# Substitutions in a helical minibinder against an archaeal nucleotide pyrophosphohydrolase

The starting design is a 74-residue minibinder that lays two helices against a nucleotide pyrophosphohydrolase from Archaea. All structures and binding outcomes here are computed, and none is measured.

Target sequence: MEIRDAQRKIEAFCKERTWDEFRPSLVYVHLMEEISEIGEEILFEEGYKKEGAGHERSNPDVSREFAQTFSLLLQLASHFDVDLDDALARELDVMRERFPPERWQ

Starting design: MTYEEKFVAIHDDYKDALKSYYQQALANYYARKAAGSSERLKELDEKEAEIVEKVLEANREFDRAVEALNAARQ

Predicted complex (target, then binder):
Amino acid sequence: MEIRDAQRKIEAFCKERTWDEFRPSLVYVHLMEEISEIGEEILFEEGYKKEGAGHERSNPDVSREFAQTFSLLLQLASHFDVDLDDALARELDVMRERFPPERWQ
Amino acid sequence: MTYEEKFVAIHDDYKDALKSYYQQALANYYARKAAGSSERLKELDEKEAEIVEKVLEANREFDRAVEALNAARQ
Repeated sequence: MEIRDAQRKIEAFCKERTWDEFRPSLVYVHLMEEISEIGEEILFEEGYKKEGAGHERSNPDVSREFAQTFSLLLQLASHFDVDLDDALARELDVMRERFPPERWQ
Repeated sequence: MTYEEKFVAIHDDYKDALKSYYQQALANYYARKAAGSSERLKELDEKEAEIVEKVLEANREFDRAVEALNAARQ
């Protein structure tokens, strides 16, 4: 699936549920919350946090947290009329010029 | 407390704050949808802006706490 296709699917999914009427601010606040859930999983993965030491792992399936975060980012981009496929392609061109791989050899 | 335990405490506070602010923002959205007057809509718009500002402040507090933790490690 290409990024543009995913963005359009999320747009349609939200429109079917009137979630396209959520303001960007609500989508942003939800996105930050979901990113913090990924943050918690990172703490478990890296051993900062241990299950059974007063911590309960609330999201054992991290792929769902990434999918939820990604869908919110797609939704937010649509609110700003940003085509993420185009935006990423152009940013990669900028970064290739600014950060050529031989700089890290 | 170890560096890792201190970092967990900082992140847990941040995550709990963000979860609370999301729940408040969602409740505010549905209250706005049910609002019957322009005065009520204005009140709820002001509350939404306040919640977003709380999230931005939580981001800054997290950054400052991590910076302070890393500085003390040196």

Helix 1 supplies most of the interface. Its first turns meet target L43, Y48 and K49, its middle presents lysines to the target's acidic E37 and E40, and its far end covers target F22 and L26. Helix 2 pairs D45 and E48 with target R23 and also reaches target S25, Y28 and V29.

Each trial modifies the best design so far and is compared with it. Residues belong to the binder unless marked as the target's.

## Trial 1: L26F and R32M

Binder L26 grazes target L26, while R32 rests against target R23 despite their shared positive charge. With phenylalanine and methionine in their places, the variant scores level with the starting design, which is retained. Both new side chains make only marginal contact. Relief of charge repulsion may be offset by lost packing.

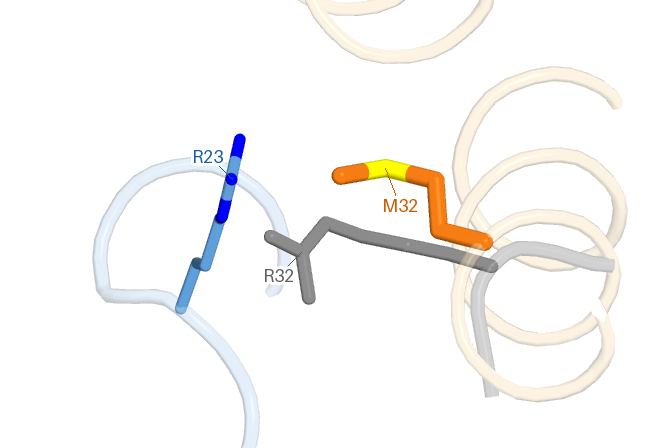
R32M beside target R23, with the old side chain in gray, the new one in orange and the target in blue. These views use one predicted model apiece and draw its polar contacts as dashes; the text follows the consensus of the predictions, so the two can differ.

## Trial 2: Y29L and N59D

Y29 covers target F22 and L26, and N59 hydrogen-bonds to target Y28. Replacing both is expected to hurt. The variant cannot be placed reliably on the target, so its contacts are unknown. Leucine may cover the hydrophobic patch less well than a ring does.

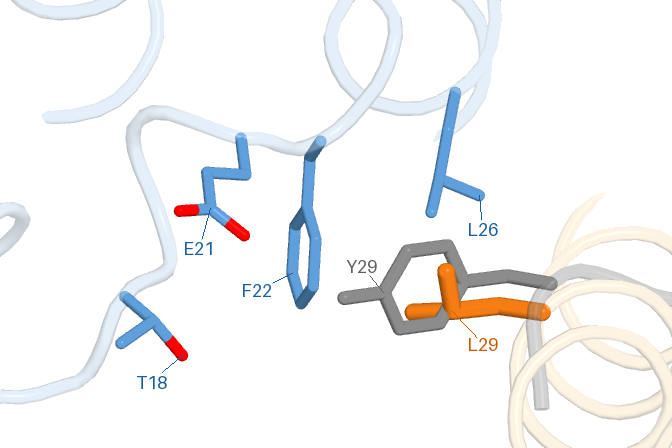
Y29L with target T18, E21, F22 and L26.

## Trial 3: F7L and L56R

F7 lies against target L43 and Y48, and L56 skims target Y28. These substitutions make no appreciable difference to the prediction and are not kept. L7 retains both partners, and R56 remains peripheral, suggesting that position 7 does not require an aromatic ring.

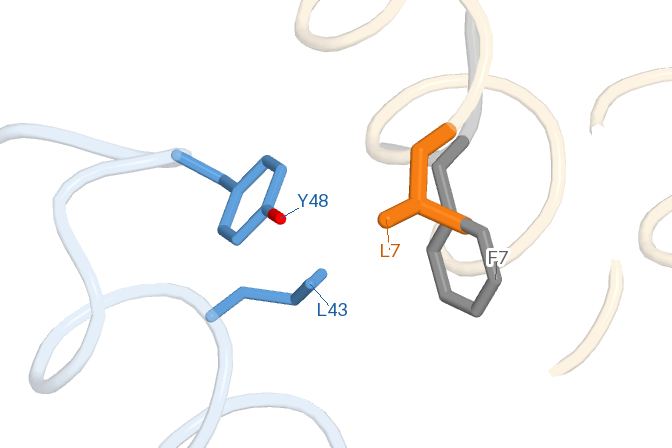
F7L with target L43 and Y48.

## Trial 4: V8Q and R32Q

Glutamine replaces both V8, which contacts target Y48 and K49, and R32, which contacts target R23. The variant scores below the starting design. No dependable binding arrangement emerges to explain why, although a polar amide may suit the surface of target Y48 less well than valine.

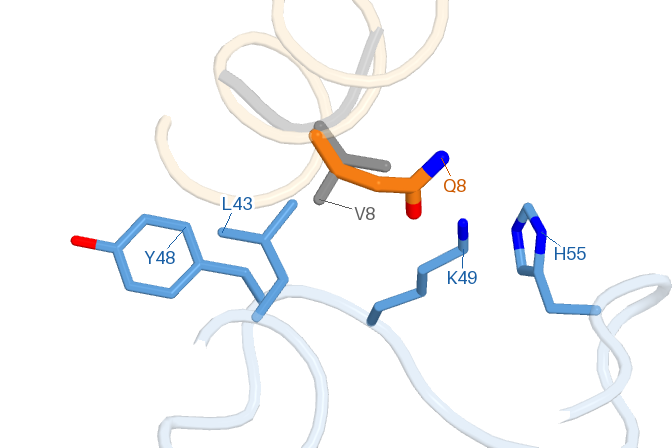
V8Q among target L43, Y48, K49 and H55.

## Trial 5: V8A and Y14V

This trial shrinks V8, next to target Y48 and K49, and Y14, which only brushes target M32. Predicted binding is essentially unchanged, and the starting design stays. A8 keeps valine's partners, while V14 has no consistent contact. A small nonpolar side chain appears sufficient at position 8.

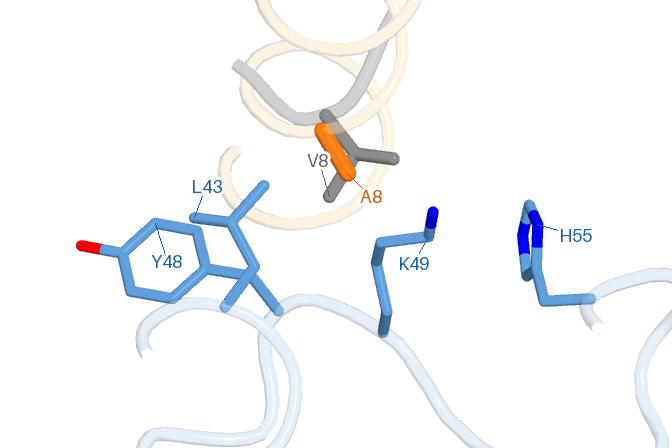
V8A among target L43, Y48, K49 and H55.

## Trial 6: A25M and Y29H

A25 scarcely reaches target L26 and V29, while Y29 sits on target F22 and L26. The pair is expected to help, and both substitutions are carried forward.

M25 fits against target S25, L26 and V29, and H29 adds target E21 to the tyrosine's partners. Nearby, binder L26 gains contact with target F22, while Y22 withdraws from target L26, V29 and E33. Methionine plausibly fills space that alanine leaves empty, and histidine offers a polar ring to an acidic neighbor, but their contributions cannot be separated.

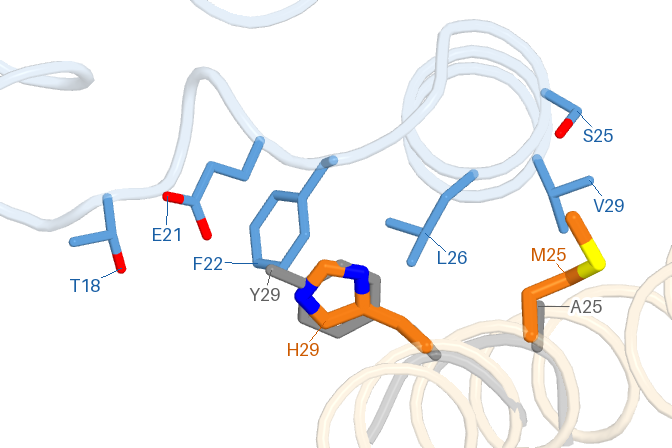
Y29H and A25M with target T18, E21, F22, S25, L26 and V29.

## Trial 7: F7L and Y22L

F7 contacts target L43 and Y48, and Y22 hydrogen-bonds to target H30. Leucine at both positions scores below the best design so far. L7 keeps only target Y48, and L22 touches target V29, H30 and E33 without the hydrogen bond. Since F7L is tolerated in trial 3, that missing bond is a likely cause.

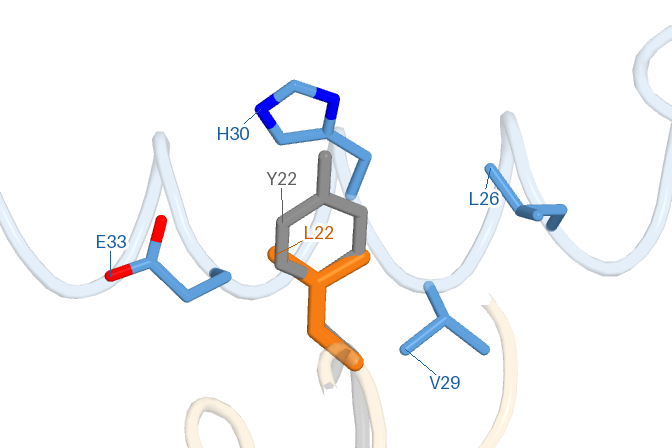
Y22L with target L26, V29, H30 and E33.

## Trial 8: H11F and N59D

H11 lies over target G39, E40 and L43, and N59 hydrogen-bonds to target Y28. The substitutions are expected neither to help nor to hurt, and are set aside. F11 adds contact with target S36, while D59 loses the bond. Either both changes are mild or they cancel.

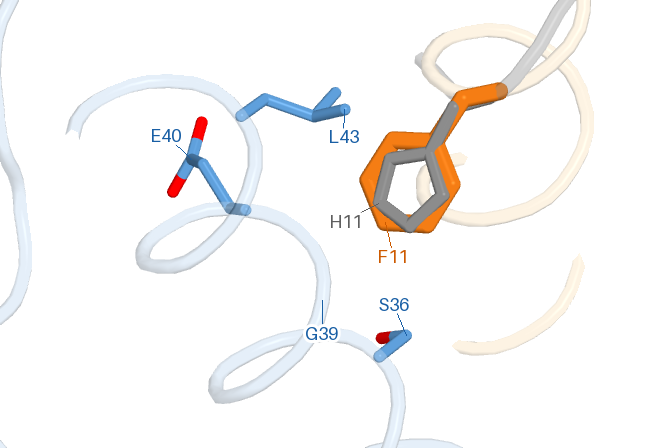
H11F with target S36, G39, E40 and L43.

## Trial 9: V8F and L18H

V8 adjoins target Y48 and K49, and L18 rests on target M32 and E33. This variant scores far below the best design so far. F8 extends to target E40, L43, F44 and H55 as well, and H18 keeps leucine's partners, so lost contact is not the explanation. The phenyl ring may crowd its site, or polar histidine may be a poor match for target M32.

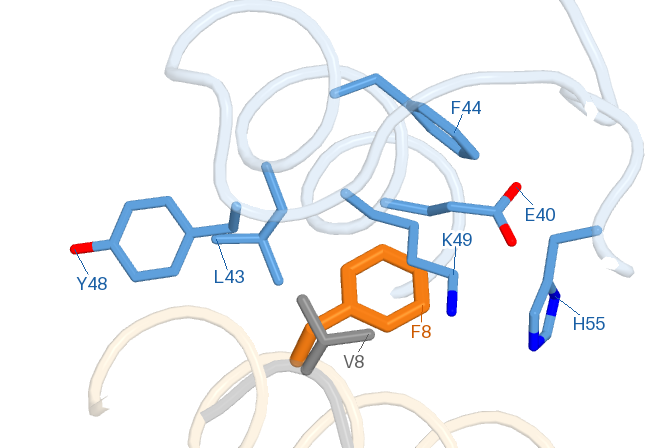
V8F among target E40, L43, F44, Y48, K49 and H55.

## Trial 10: D45Y and E48Y

D45 and E48 both form salt bridges with target R23, and E48 also hydrogen-bonds to target S25. Changing both to tyrosine is expected to hurt severely. The modelled complex is too uncertain to assign contacts. Bulky neutral rings probably leave the target arginine without charge compensation.

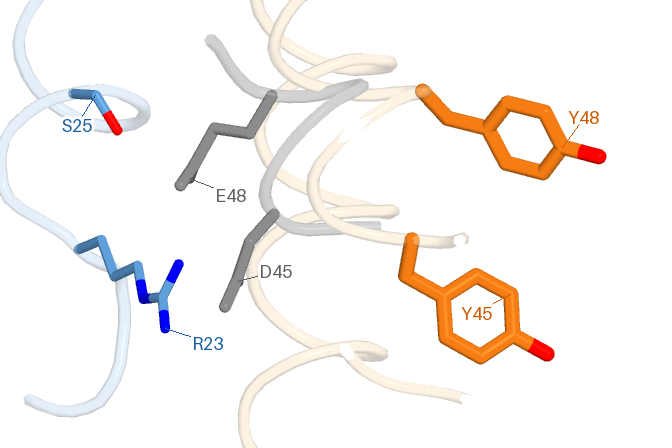
E48Y and D45Y near target R23 and S25, with the variant overlaid on the earlier design's pose.

## Trial 11: M25S and R32Y

M25 spans target S25, L26 and V29, and R32 leans on target R23. The result scores below the best design so far. Binder S25 reaches only target L26, Y32 hardly meets target R23, and both the E48 salt bridge and the N59 hydrogen bond disappear. Reduced hydrophobic coverage at position 25 may contribute.

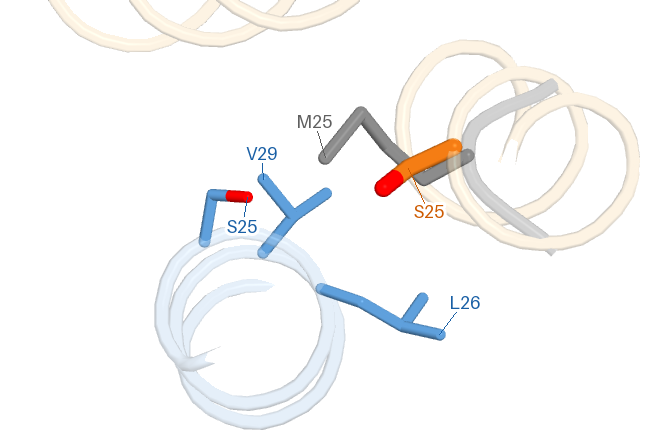
M25S with target S25, L26 and V29.

## Trial 12: E4W and D45W

Tryptophan replaces E4, which touches target Y48, and D45, which pairs with target R23. The variant scores far below the best design so far. Each ring contacts the same partner as before, but target R23 loses its salt bridges to positions 45 and 48, and F7 loses target Y48. Bulk at either site may displace neighboring interactions.

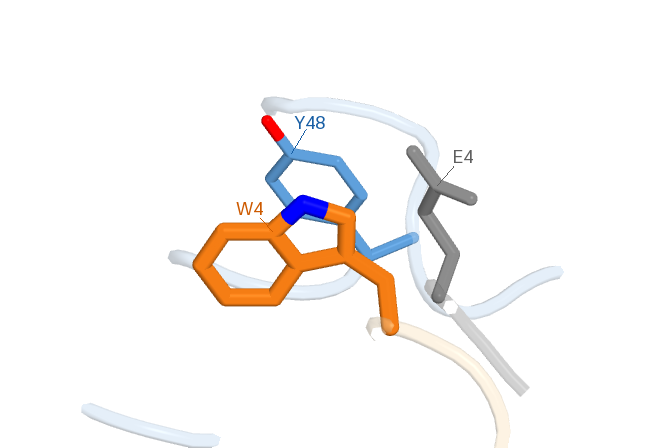
E4W beside target Y48.

## Trial 13: Y22E and E48D

Y22 hydrogen-bonds to target H30, while E48 engages target R23 and S25. These substitutions are expected to hurt. E22 touches target V29 and H30, and D48 preserves the salt bridge, but neither retains its hydrogen bond. Reach and geometry seem to matter in addition to charge.

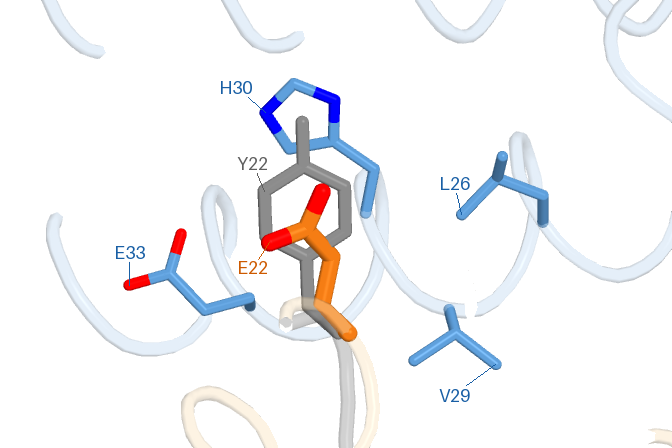
Y22E with target L26, V29, H30 and E33.

## Trial 14: Y21I and D45E

Y21 makes glancing contact with target V29, and D45 forms a salt bridge with target R23. Together the substitutions are expected to hurt greatly. I21 settles against target V29 and E45 keeps the bridge, although F7 loses packing with target Y48, as does K15 with target E37 and E40. The local contacts do not explain so large a decline.

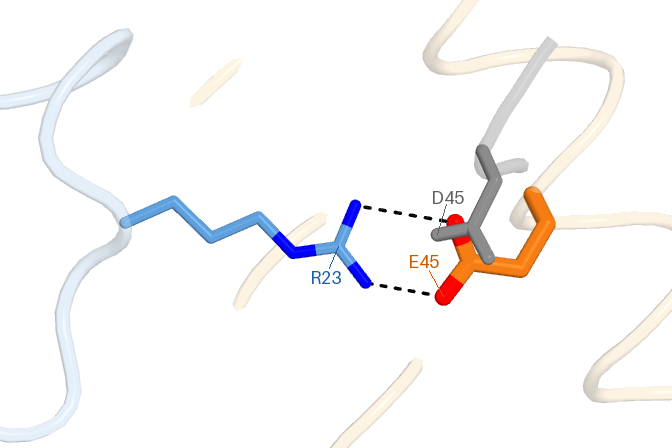
D45E beside target R23.

## Trial 15: L18V and H29F

L18 contacts target M32 and E33, and H29 contacts target E21, F22 and L26. The variant scores below the best design so far. V18 no longer reaches target M32, while F29 retains histidine's partners. The cost may come from the shorter side chain at 18 or from a nonpolar ring beside target E21.

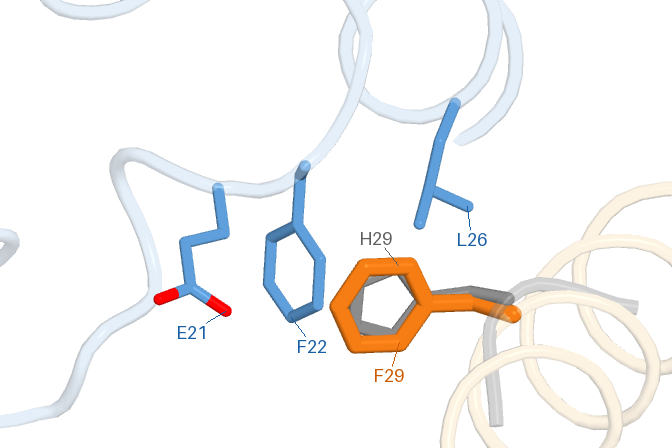
H29F with target E21, F22 and L26.

## Trial 16: K15R and H29Y

K15 runs along target S36, E37 and E40, forming a salt bridge with target E37, and H29 meets target E21, F22 and L26. Introducing arginine and restoring tyrosine is expected to hurt. R15 bridges to both target E37 and E40 but loses packing against the former, and Y29 loses target E21. Additional salt bridges apparently do not compensate for the altered fit.

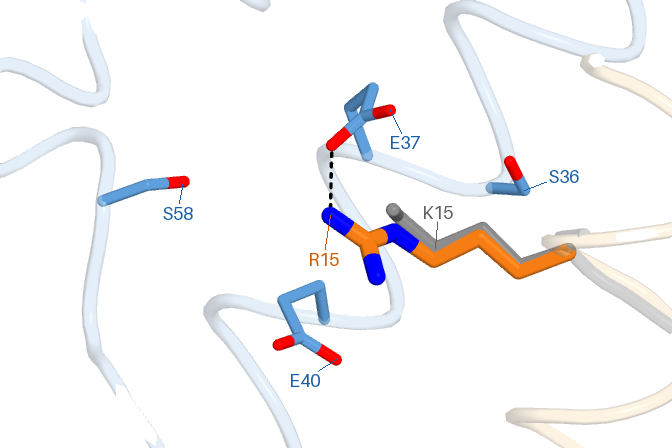
K15R with target S36, E37, E40 and S58.

## Trial 17: E4D and H11F

E4 touches target Y48, and H11 covers target G39, E40 and L43. This combination scores below the best design so far. D4 keeps its partner, F11 again adds target S36, and N59 loses its hydrogen bond. Tolerance of H11F in trial 8 points tentatively to E4D, though the contacts offer no clear mechanism.

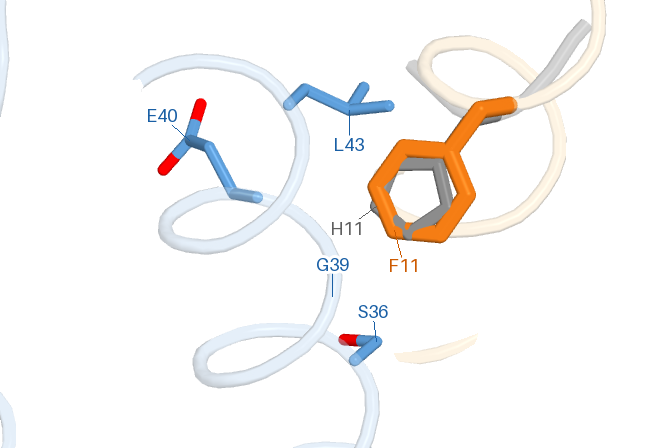
H11F against target S36, G39, E40 and L43.

## Trial 18: Y14W and L56Q

Y14 and L56 lie at the limit of contact with target M32 and Y28, respectively. The variant scores above the best design so far and replaces it. W14 now rests against target S36, and Q56 hydrogen-bonds to target Y28. The larger ring and the amide each turn a marginal contact into a definite one, and either could account for the gain.

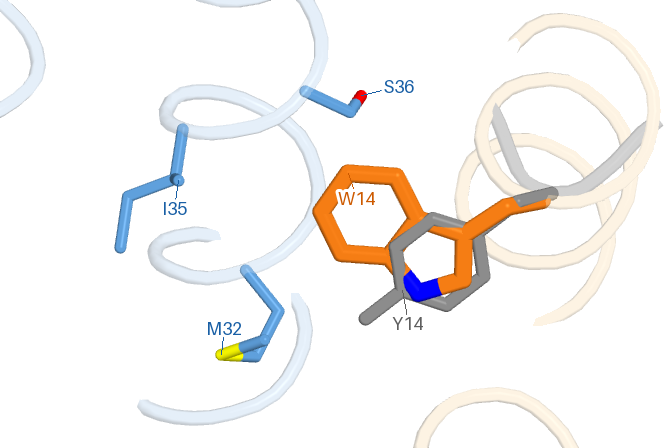
Y14W with target M32, I35 and S36.

## Trial 19: E4P and F7R

E4 and F7 both contact target Y48, and F7 also meets target L43. The pair is expected to help and is kept. P4 stays against target Y48, while R7 retains only target L43. H11 gains hydrogen bonds to the backbone of target S36 and E40, and E48 gains packing against target R23 as D45 loses its salt bridge. Proline is often tolerated in a helix's first turn, and the two changes may seat helix 1 more favorably.

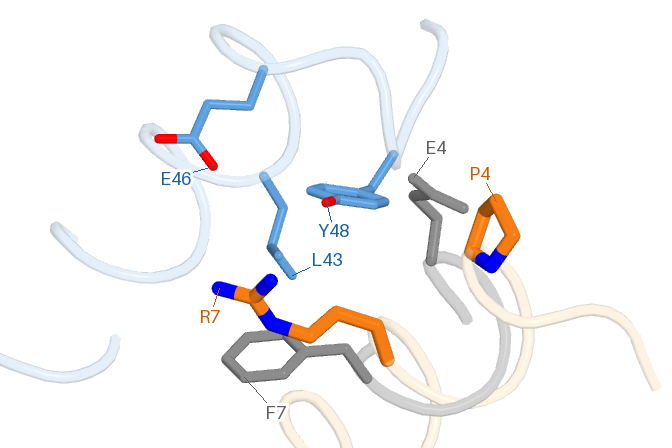
F7R and E4P with target L43, E46 and Y48.

## The final design

The best design overall comes from trial 19 and carries E4P, F7R, Y14W, A25M, Y29H and L56Q. It scores far above the starting design, and its interface is predicted with confidence.

Final sequence: MTYPEKRVAIHDDWKDALKSYYQQMLANHYARKAAGSSERLKELDEKEAEIVEKVQEANREFDRAVEALNAARQ

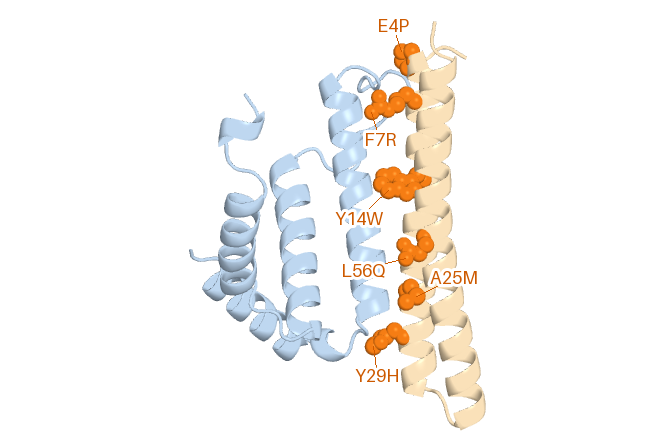
The final complex, with the target in pale blue, the binder in pale orange and side chains that differ from the start as orange spheres.

## What this target wants from a binder

Because every trial pairs two substitutions, preferences at single positions are inferences. Along helix 1, the predictions favor a small nonpolar residue at 8 beside target Y48 and K49, a ring at 11 over target G39, and lysine at 15 facing target E37 and E40. Farther along, they favor leucine at 18 against target M32, a hydrogen-bonding tyrosine at 22 for target H30, and methionine at 25 with histidine at 29 across target E21, F22, L26 and V29.

On helix 2, the preferred residue at 48 is glutamate, which reaches both target R23 and S25. Aspartate is the safest choice at 45: every variant replacing it scores far lower, although its salt bridge is absent from the final complex. W14 with Q56, and P4 with R7, are favored as pairs.

The predictions argue against bulky aromatics at 45 and 48, large or polar residues at 8, and shorter side chains at 18, 22, 25 or 48. Extra contacts or salt bridges alone do not ensure better predicted binding.